Nanobody substitutions against a Chitinophaga relaxase domain protein

A site made largely of loops, with charged and nonpolar side chains lying among exposed backbone groups, poses an awkward chemical problem: a binder has to cover the greasy parts without stranding polar groups away from water. The site here belongs to a Relaxase/Mobilisation nuclease domain-containing protein from Chitinophaga. All structures are predicted, and each outcome comes from comparing computed interfaces rather than from measurement.

Target sequence: MISKVITGSGFYGTCRYICGNEQRSTVIAAEGVRDYSYKLMAHDFEAQRQIRPNKREAVFHGILSFYPGEMVNDEMLARIAKEYLQNLGITDTQFSVTRHDDKKHLHLHVIANLVNNNGRGIQTSYLGLKGKKTAQLLTKKYSLIPAVKKSLAQTNLSALNAEVATRYEIFTAVSGILPHASNLDSLIQALLKLGIDTKLKYKNASEELQGISFKKGVYCFKGSSVDRSFSLAGLQKNFIEKQQQAGRHITVPDVQEQRPKSCT

Starting nanobody: EVQLVESGGGLVQPGGSLTLSCAASGFTFTDYSMAWYRQAPGKKRELVAGIHPWGGANFMDSVKGRFTISRDNAKNSVYLQMNSLRAEDTAVYYCAARHVTIAWSDIYWGQGTLVTVSS

A model of the two together, with the target as the first chain:
């Protein structure tokens, strides 16, 4: 089992990314959050975060990746994830554990609130190193496939784990920049400052754009494979909607024809 | 052709014991993790126990301490020793195999053997 830790600031985007596709994701455990709607789950996480609004990076995200030959069930996976959080010192807080079954490998997404049930911030120092050590301990405890046996492991699990992490990092970066970007060029330049390259695909020899991809390090993803709204069409729709709202004719907020809405 | 053939199922009283056996053929046995799954009527198939080629074993919580799993790589066979059986252990038990190193490998399934725990 291999671990990667990412901290972040947005529960709604994170919960939608991890839990919003029922075809590939199953919530196998939750504490202090509703597990049947990613919107309600994110609302529950955000409500607790607001007890400590100065905690900007309140999202813990652990990615646990398993070798192809692991014989594990959801009960064991949930127990492994709970012990993982305990060993990282992420206790007395809200969390969810989501299993993803993609074609490449089995992995878990562990989301936890770094604002605990008492409204206190959880210390995040050395979480990556603690995560790595904990993954080694749990691999031994649960008799999981050991990472160091090259003759037994033909799959590069570290690379698969890093691919899942990088795809999420690109999602987070695009999601964070897009509300403030006025056009494709401004999005590309802002992403470049974060070490994310944008690849544009043109239709034949024309200047007409056909597709968009995002690259970080050695990993490159089609925009639509990161999120459906990050397709070329989705991004262009977003920019058109912003241009329409940026008109010089901004009206006073609509006073509804709902004058009857005055409560007595 | 891959074949997994289960045997040893039957009727047993609560607190009793059974040994399930699975004979494997059609693949290199030492390249595969072996497991026992079970399925009660109207329920999902669930992992009971698994064993890797080097002998590392895992169990679901409800059977831990009551069940043991072993494999004989010379006989291409895996065994589930079930002790202190309970009514909730009643199910069809399936032998399963998965390649330890090939990503996206399918799980091979046996036909199943019925275990009934009834007083």
């Amino acid at each position: 089992m291999i671990s990667k830790v990412i901290t972040g600031s947005g529960f709604y985007g994170t919960c939608r990314y991890i839990c919003g596709n029922e075809q590939r994701s199953t919530v196998i455990a939750a504490e202090g959050v509703r597990d049947y709607s990613y919107k309600l789950m994110a609302h529950d996480f955000e409500a607790q975060r607001q007890i400590r609004p100065n905690k900007r990076e309140a999202v813990f995200h652990g990615i646990l990746s398993f070798y192809p030959g692991e014989m594990v069930n959801d009960e064991m996976l949930a127990r492994i994830a709970k012990e993982y959080l305990q060993n990282l010192g992420i206790t007395d807080t809200q969390f969810s554990v989501t299993r993803h079954d993609d074609k490449k490998h089995l992995h878990l997404h562990v989301i936890a609130n770094l604002v605990n049930n008492n409204g206190r911030g959880i210390q995040t120092s050395y979480l990556g190193l603690k995560g790595k050590k904990t993954a080694q301990l749990l691999t031994k405890k649960y008799s999981l496939i050991p990472a160091v046996k090259k003759s037994l492991a033909q799959t590069n699990l570290s690379a698969l784990n890093a691919e899942v992490a990088t795809r999420y990092e690109i999602f987070t970066a695009v999601s964070g920049i897009l509300p403030h970007a006025s056009n494709l060029d401004s999005l590309i330049q802002a992403l470049l400052k974060l070490g994310i390259d944008t690849k544009l695909k043109y239709k034949n020899a024309s200047e007409e754009l056909q597709g968009i991809s995002f690259k970080k390090g050695v990993y490159c993803f089609k925009g639509s494979s990161v999120d459906r709204s990050f397709s070329l069409a989705g991004l262009q729709k977003n920019f058109i909607e912003k241009q329409q709202q940026a008109g010089r004719h901004i009206t006073v907020p609509d006073v509804q024809e709902q004058r009857p809405k005055s409560c007595t | 052709e891959v074949q997994l053939v289960e045997s040893g199922g039957g009727l047993v009283q609560p607190g009793g014991s059974l040994t399930l056996s699975c004979a494997a053929s059609g693949f290199t046995f030492t390249d595969y993790s072996m497991a026992w799954y079970r399925q009660a009527p109207g329920k999902k198939r669930e992992l009971v126990a698994g064993i890797h080629p080097w002998g590392g074993a895992n169990f679901m919580d409800s059977v831990k301490g009551r069940f043991t799993i072993s494999r004989d790589n010379a006989k291409n066979s895996v065994y589930l020793q079930m002790n202190s059986l309970r009514a909730e252990d009643t199910a069809v038990y399936y032998c399963a195999a998965r390649h330890v190193t090939i990503a996206w490998s399918d799980i091979y399934w046996g036909q199943g053997t019925l275990v009934t725990v009834s007083s």

Numbering runs sequentially along each chain and follows no antibody scheme. Each design is made from, and compared with, the best one so far, which I call the parent.

The first design puts H52→M in CDR2, and the modelled interface deteriorates. Neither it nor the starting nanobody can be placed reliably on the target, so contacts cannot explain the difference.

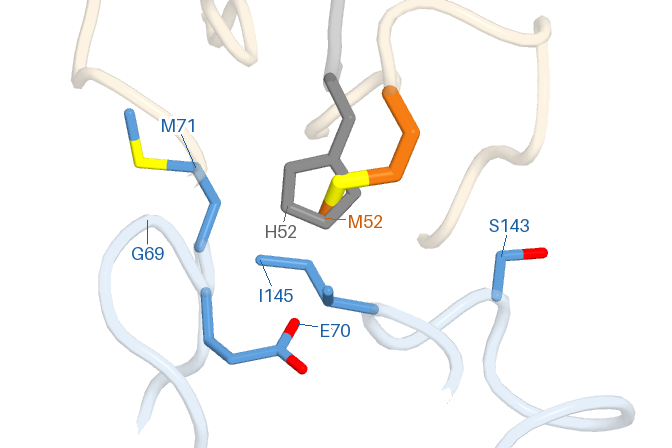
H52→M near target G69, M71, S143 and I145, with the old side chain in gray, the new one in orange and target residues in blue. In every panel, a dashed line is a polar contact in that particular model; some don't hold up in repeat predictions, and the text doesn't count them.

With G50→E, also in CDR2, the modelled interface gets worse. Glutamate adds bulk and charge where there was no side chain, but with both poses uncertain, the cause stays open.

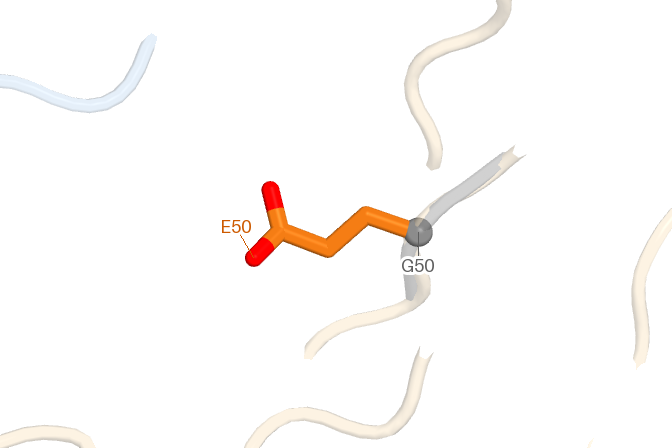
G50→E, with the old binder laid onto the new pose and no target residue near enough to draw.

H99→S in CDR3 improves the modelled interface, and this design becomes the parent. There is now a credible pose, in which the backbone of S99 hydrogen-bonds to the backbone of target G69. That bond does not use the hydroxyl, so serine may help simply by being small enough to let the main chains meet.

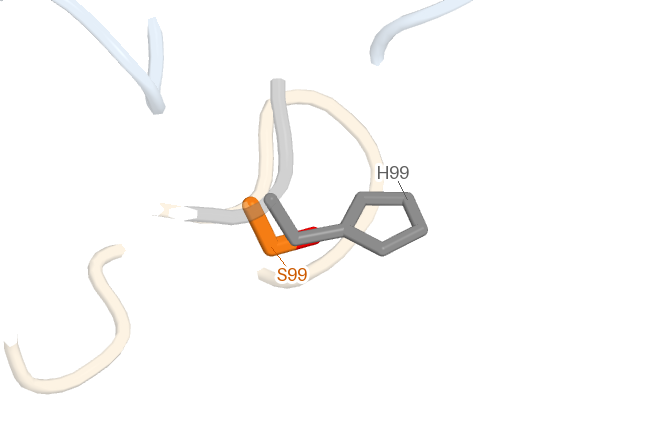
H99→S, with no target residue close enough to be shown.

A96→R, at the base of CDR3, makes the modelled interface deteriorate sharply. The parent's alanine just grazes target M71, while the arginine design has no dependable placement. A long, charged side chain probably finds no room so close to the nanobody's core.

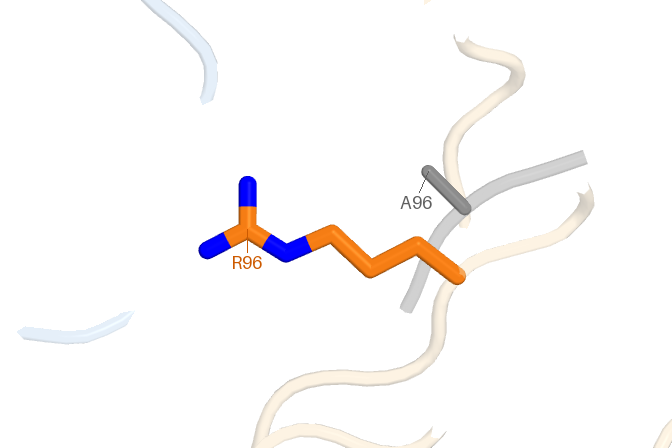
A96→R, with no target residue within drawing range.

Pairing H52→W in CDR2 with A103→L in CDR3 leaves the modelled interface much worse. In the parent, H52 hydrogen-bonds to the backbone of target S143 and rests against I145, while A103 brushes target P68, K103 and K104. The new pose is uncertain. Both substitutions add bulk, and either could be responsible.

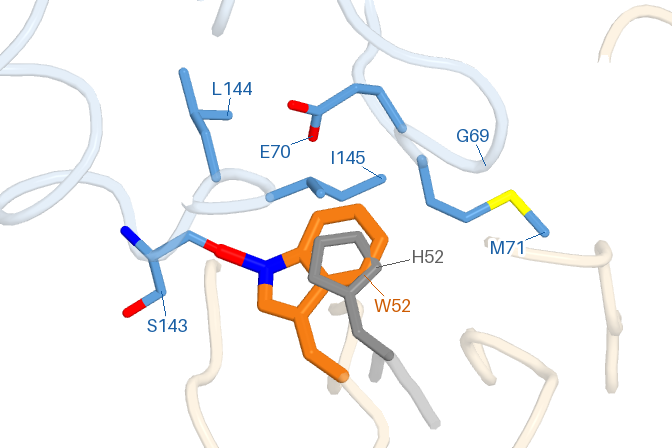
H52→W beside target G69 to M71 and S143 to I145.

When W54→L in CDR2 comes with V100→A in CDR3, the modelled interface holds about level, and the parent stays. W54 lies against target I145, P146, K149 and L152, of which leucine keeps only L152. V100 skims target P68, G69 and L152, and alanine still skims P68 and G69.

The pose also shifts: binder S33 meets target G69, binder F59 gains a backbone hydrogen bond to target S143, and binder K44 approaches the like-charged target R79. The gains may offset the lost ring contacts, so this is weak evidence that leucine can stand in for tryptophan.

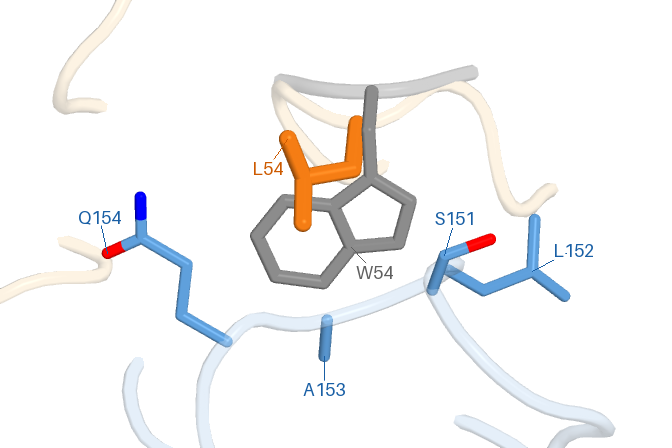
W54→L near target S151 to Q154, with the old binder laid onto the new pose.

A97→W in CDR3 brings a large deterioration in the modelled interface. Like its neighbour, A97 makes only glancing contact with target M71, and tryptophan leaves no trustworthy pose. A light contact apparently need not mean there is a cavity to fill.

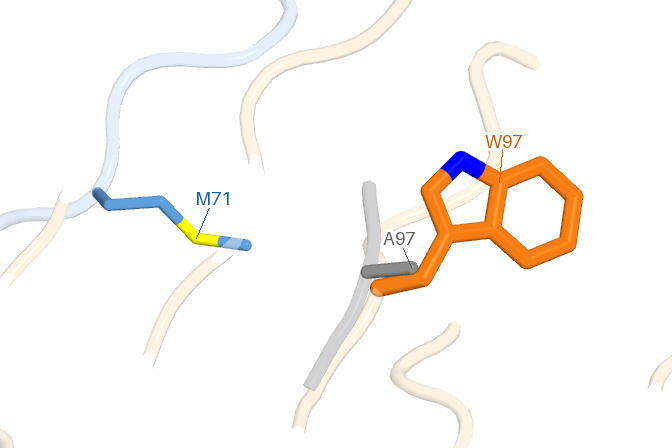
A97→W and target M71, with the variant laid onto the parent's pose.

After R98→T in CDR3, the modelled interface deteriorates badly. The arginine lies against target G69 and M71 and hydrogen-bonds to the backbone of target E70. Threonine gives no settled pose, perhaps because a short, branched side chain cannot span that distance.

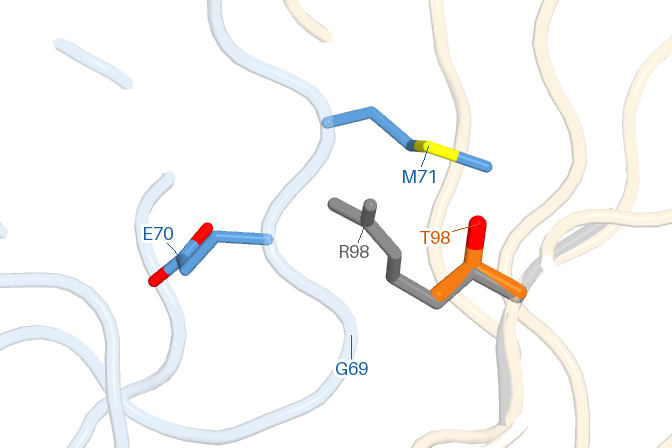
R98→T by target G69, E70 and M71, with the variant overlaid on the parent's pose.

R98→L, at the same position, also makes the modelled interface far worse. Arginine's contacts with target G69 to M71 again give way to an unreliable placement. Since a nonpolar replacement does not suffice, arginine's reach or its charged tip probably matters.

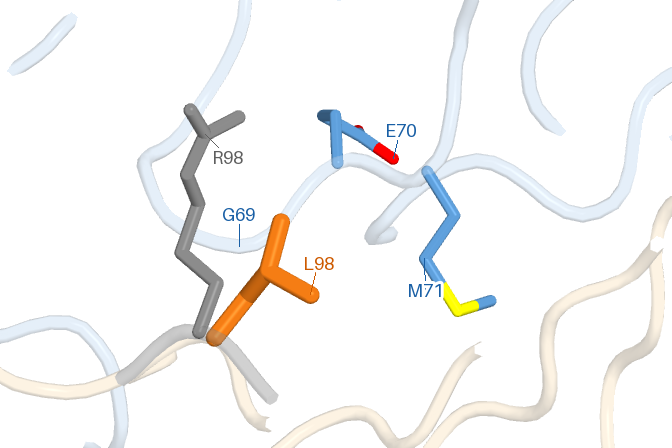
R98→L alongside target G69, E70 and M71.

The next design combines I102→V and W104→K in CDR3, and the modelled interface improves. Both are carried forward. Binder position 102 brushes target P68 before and after, while position 104 trades tryptophan's contact with target L106 for lysine's contact with target K103. Binder R98 also loses its hydrogen bond to the target E70 backbone, which suggests that bond is dispensable. A lost bond and two neighbouring lysines do not readily explain the gain, and neither substitution can be credited alone.

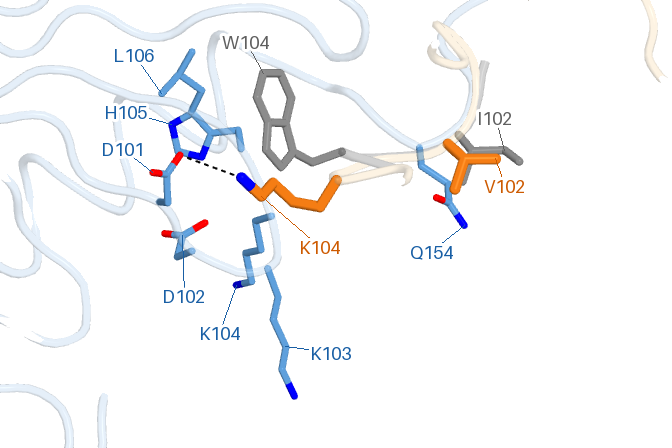
W104→K and I102→V, with target D101 to L106 and Q154.

With H52→N in CDR2, the modelled interface improves, giving a new parent. Asparagine keeps histidine's hydrogen bond to the target S143 backbone and its contact with I145. The additions lie elsewhere: binder Y37 meets target M71, binder N58 meets target V72, and binder D61 forms a backbone hydrogen bond with target E75. A smaller polar residue doing the same local job plausibly lets the rest of the nanobody settle closer.

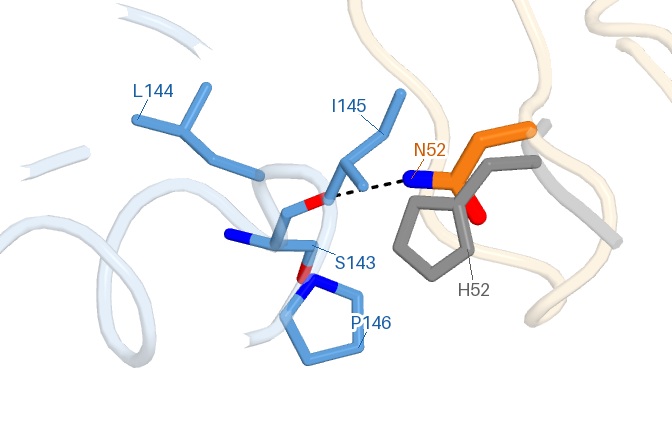
H52→N next to target S143 to P146.

N52→F follows, and the modelled interface deteriorates steeply. Where asparagine engaged target S143 and I145, there is no longer a convincing pose. Phenylalanine is larger and its side chain cannot hydrogen-bond to that backbone. Together with the methionine and tryptophan designs, this suggests that the position suits something compact and polar.

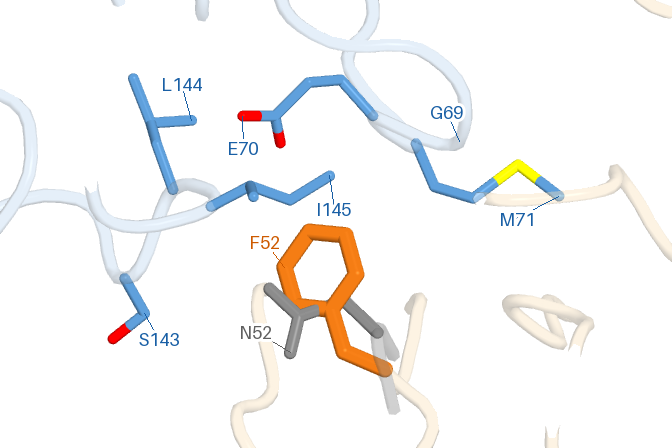
N52→F with target G69 to M71 and S143 to I145.

In CDR1, S33→R produces a far poorer modelled interface. The serine hydrogen-bonds to the backbone of target G69 and sits against M71, whereas the arginine design cannot be placed with confidence. Arginine can donate hydrogen bonds too, but is probably too long for such a close approach.

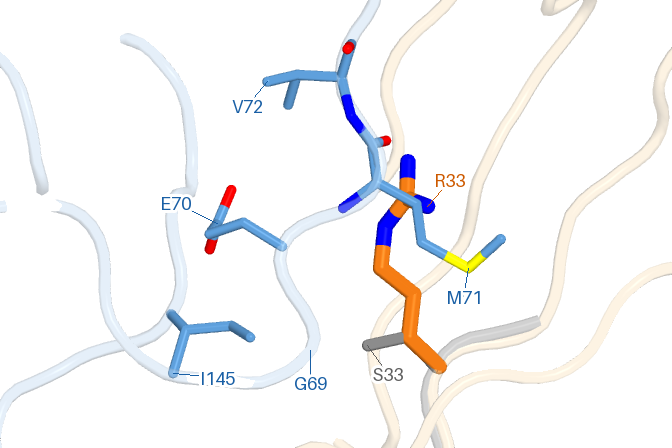
S33→R near target G69 to V72 and I145, with the variant laid onto the parent's pose.

Combining G56→L in CDR2 with V100→Y in CDR3 causes the modelled interface to deteriorate greatly. In the parent, G56 grazes target S143, and V100 lightly touches target P68, G69, I145 and S151. With both enlarged, the pose becomes doubtful. Crowding at either position, or loss of glycine's backbone freedom, could account for it.

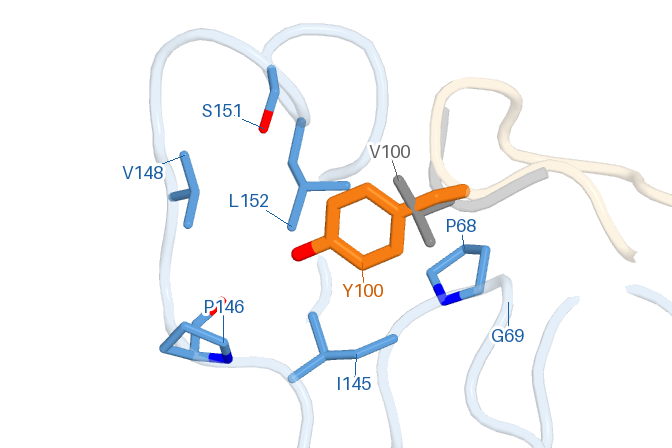
V100→Y among target residues including P68, G69, I145 and S151.

W54→V in CDR2 worsens the modelled interface. In this parent, tryptophan covers target I145, P146 and V148, while valine only skims target S143 to P146 and K149. Binder I107 also loses contact with target M71. There are gains, as binder N52 hydrogen-bonds to target E70, binder N58 bonds to the target N73 backbone, and binder P53 meets target I145. They seem insufficient to replace a broad ring on a nonpolar patch. The earlier leucine design held level, but with a second substitution and a shifted pose.

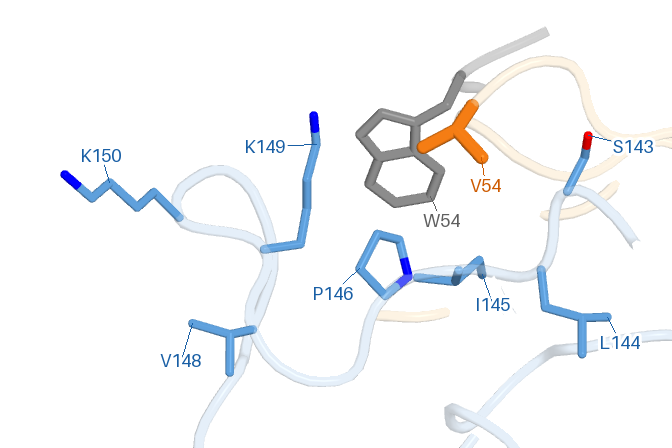
W54→V facing target S143 to P146 and V148 to K150.

With S33→F in CDR1 and N58→I in CDR2, the modelled interface deteriorates severely. The parent's S33 bonds to the target G69 backbone and touches M71, while its N58 bonds to the target M71 backbone and lies against V72 and M76. The new design has no reliable pose. Neither replacement side chain can hydrogen-bond, which is a likely cause, though their effects cannot be separated.

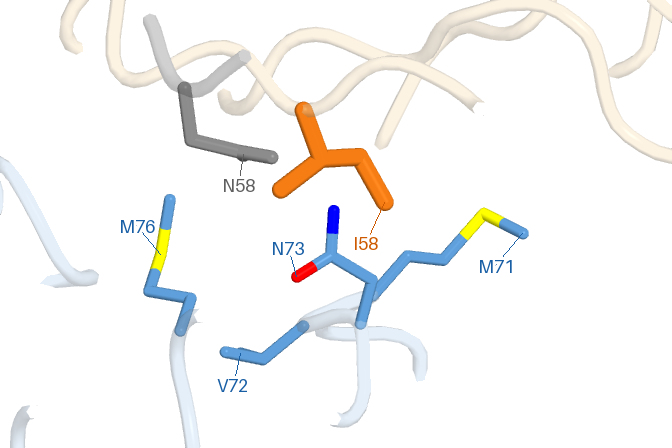
N58→I beside target M71, V72, N73 and M76.

The best design overall carries H52→N, H99→S, I102→V and W104→K. Its modelled interface is greatly improved over the start, although the prediction is only moderately confident.

Its sequence: EVQLVESGGGLVQPGGSLTLSCAASGFTFTDYSMAWYRQAPGKKRELVAGINPWGGANFMDSVKGRFTISRDNAKNSVYLQMNSLRAEDTAVYYCAARSVTVAKSDIYWGQGTLVTVSS

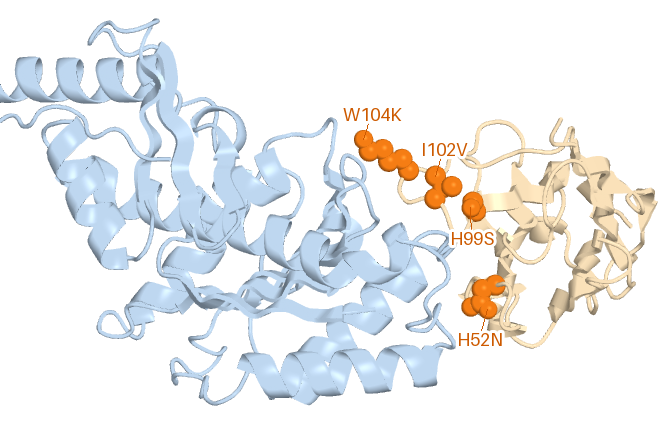
The whole final complex, with the target in pale blue, the binder in pale orange and side chains that differ from the start as orange spheres.

The predictions favor a binder that surrounds target M71 and hydrogen-bonds to the exposed loop backbone. Binder S33, A35, Y37, R98 and I107 gather around that methionine, with framework L47 against target V72 and N73. Small polar binder residues supply the bonds: S33 and the main chain of S99 to target G69, N58 to target M71, and N52 to target S143. Binder D61 adds a salt bridge to target R79, though it also sits near the like-charged target E75, as binder K64 does near target R79.

Large side chains are favored in particular places: tryptophan at binder position 54, over target I145, P146 and V148, and arginine at binder position 98. Binder V102 and K104 are supported only as a pair. The predictions argue against shortening R98, reducing W54 to valine, or putting bulky residues at binder positions 33, 52, 96 and 97, where compact side chains appear to let the two surfaces meet.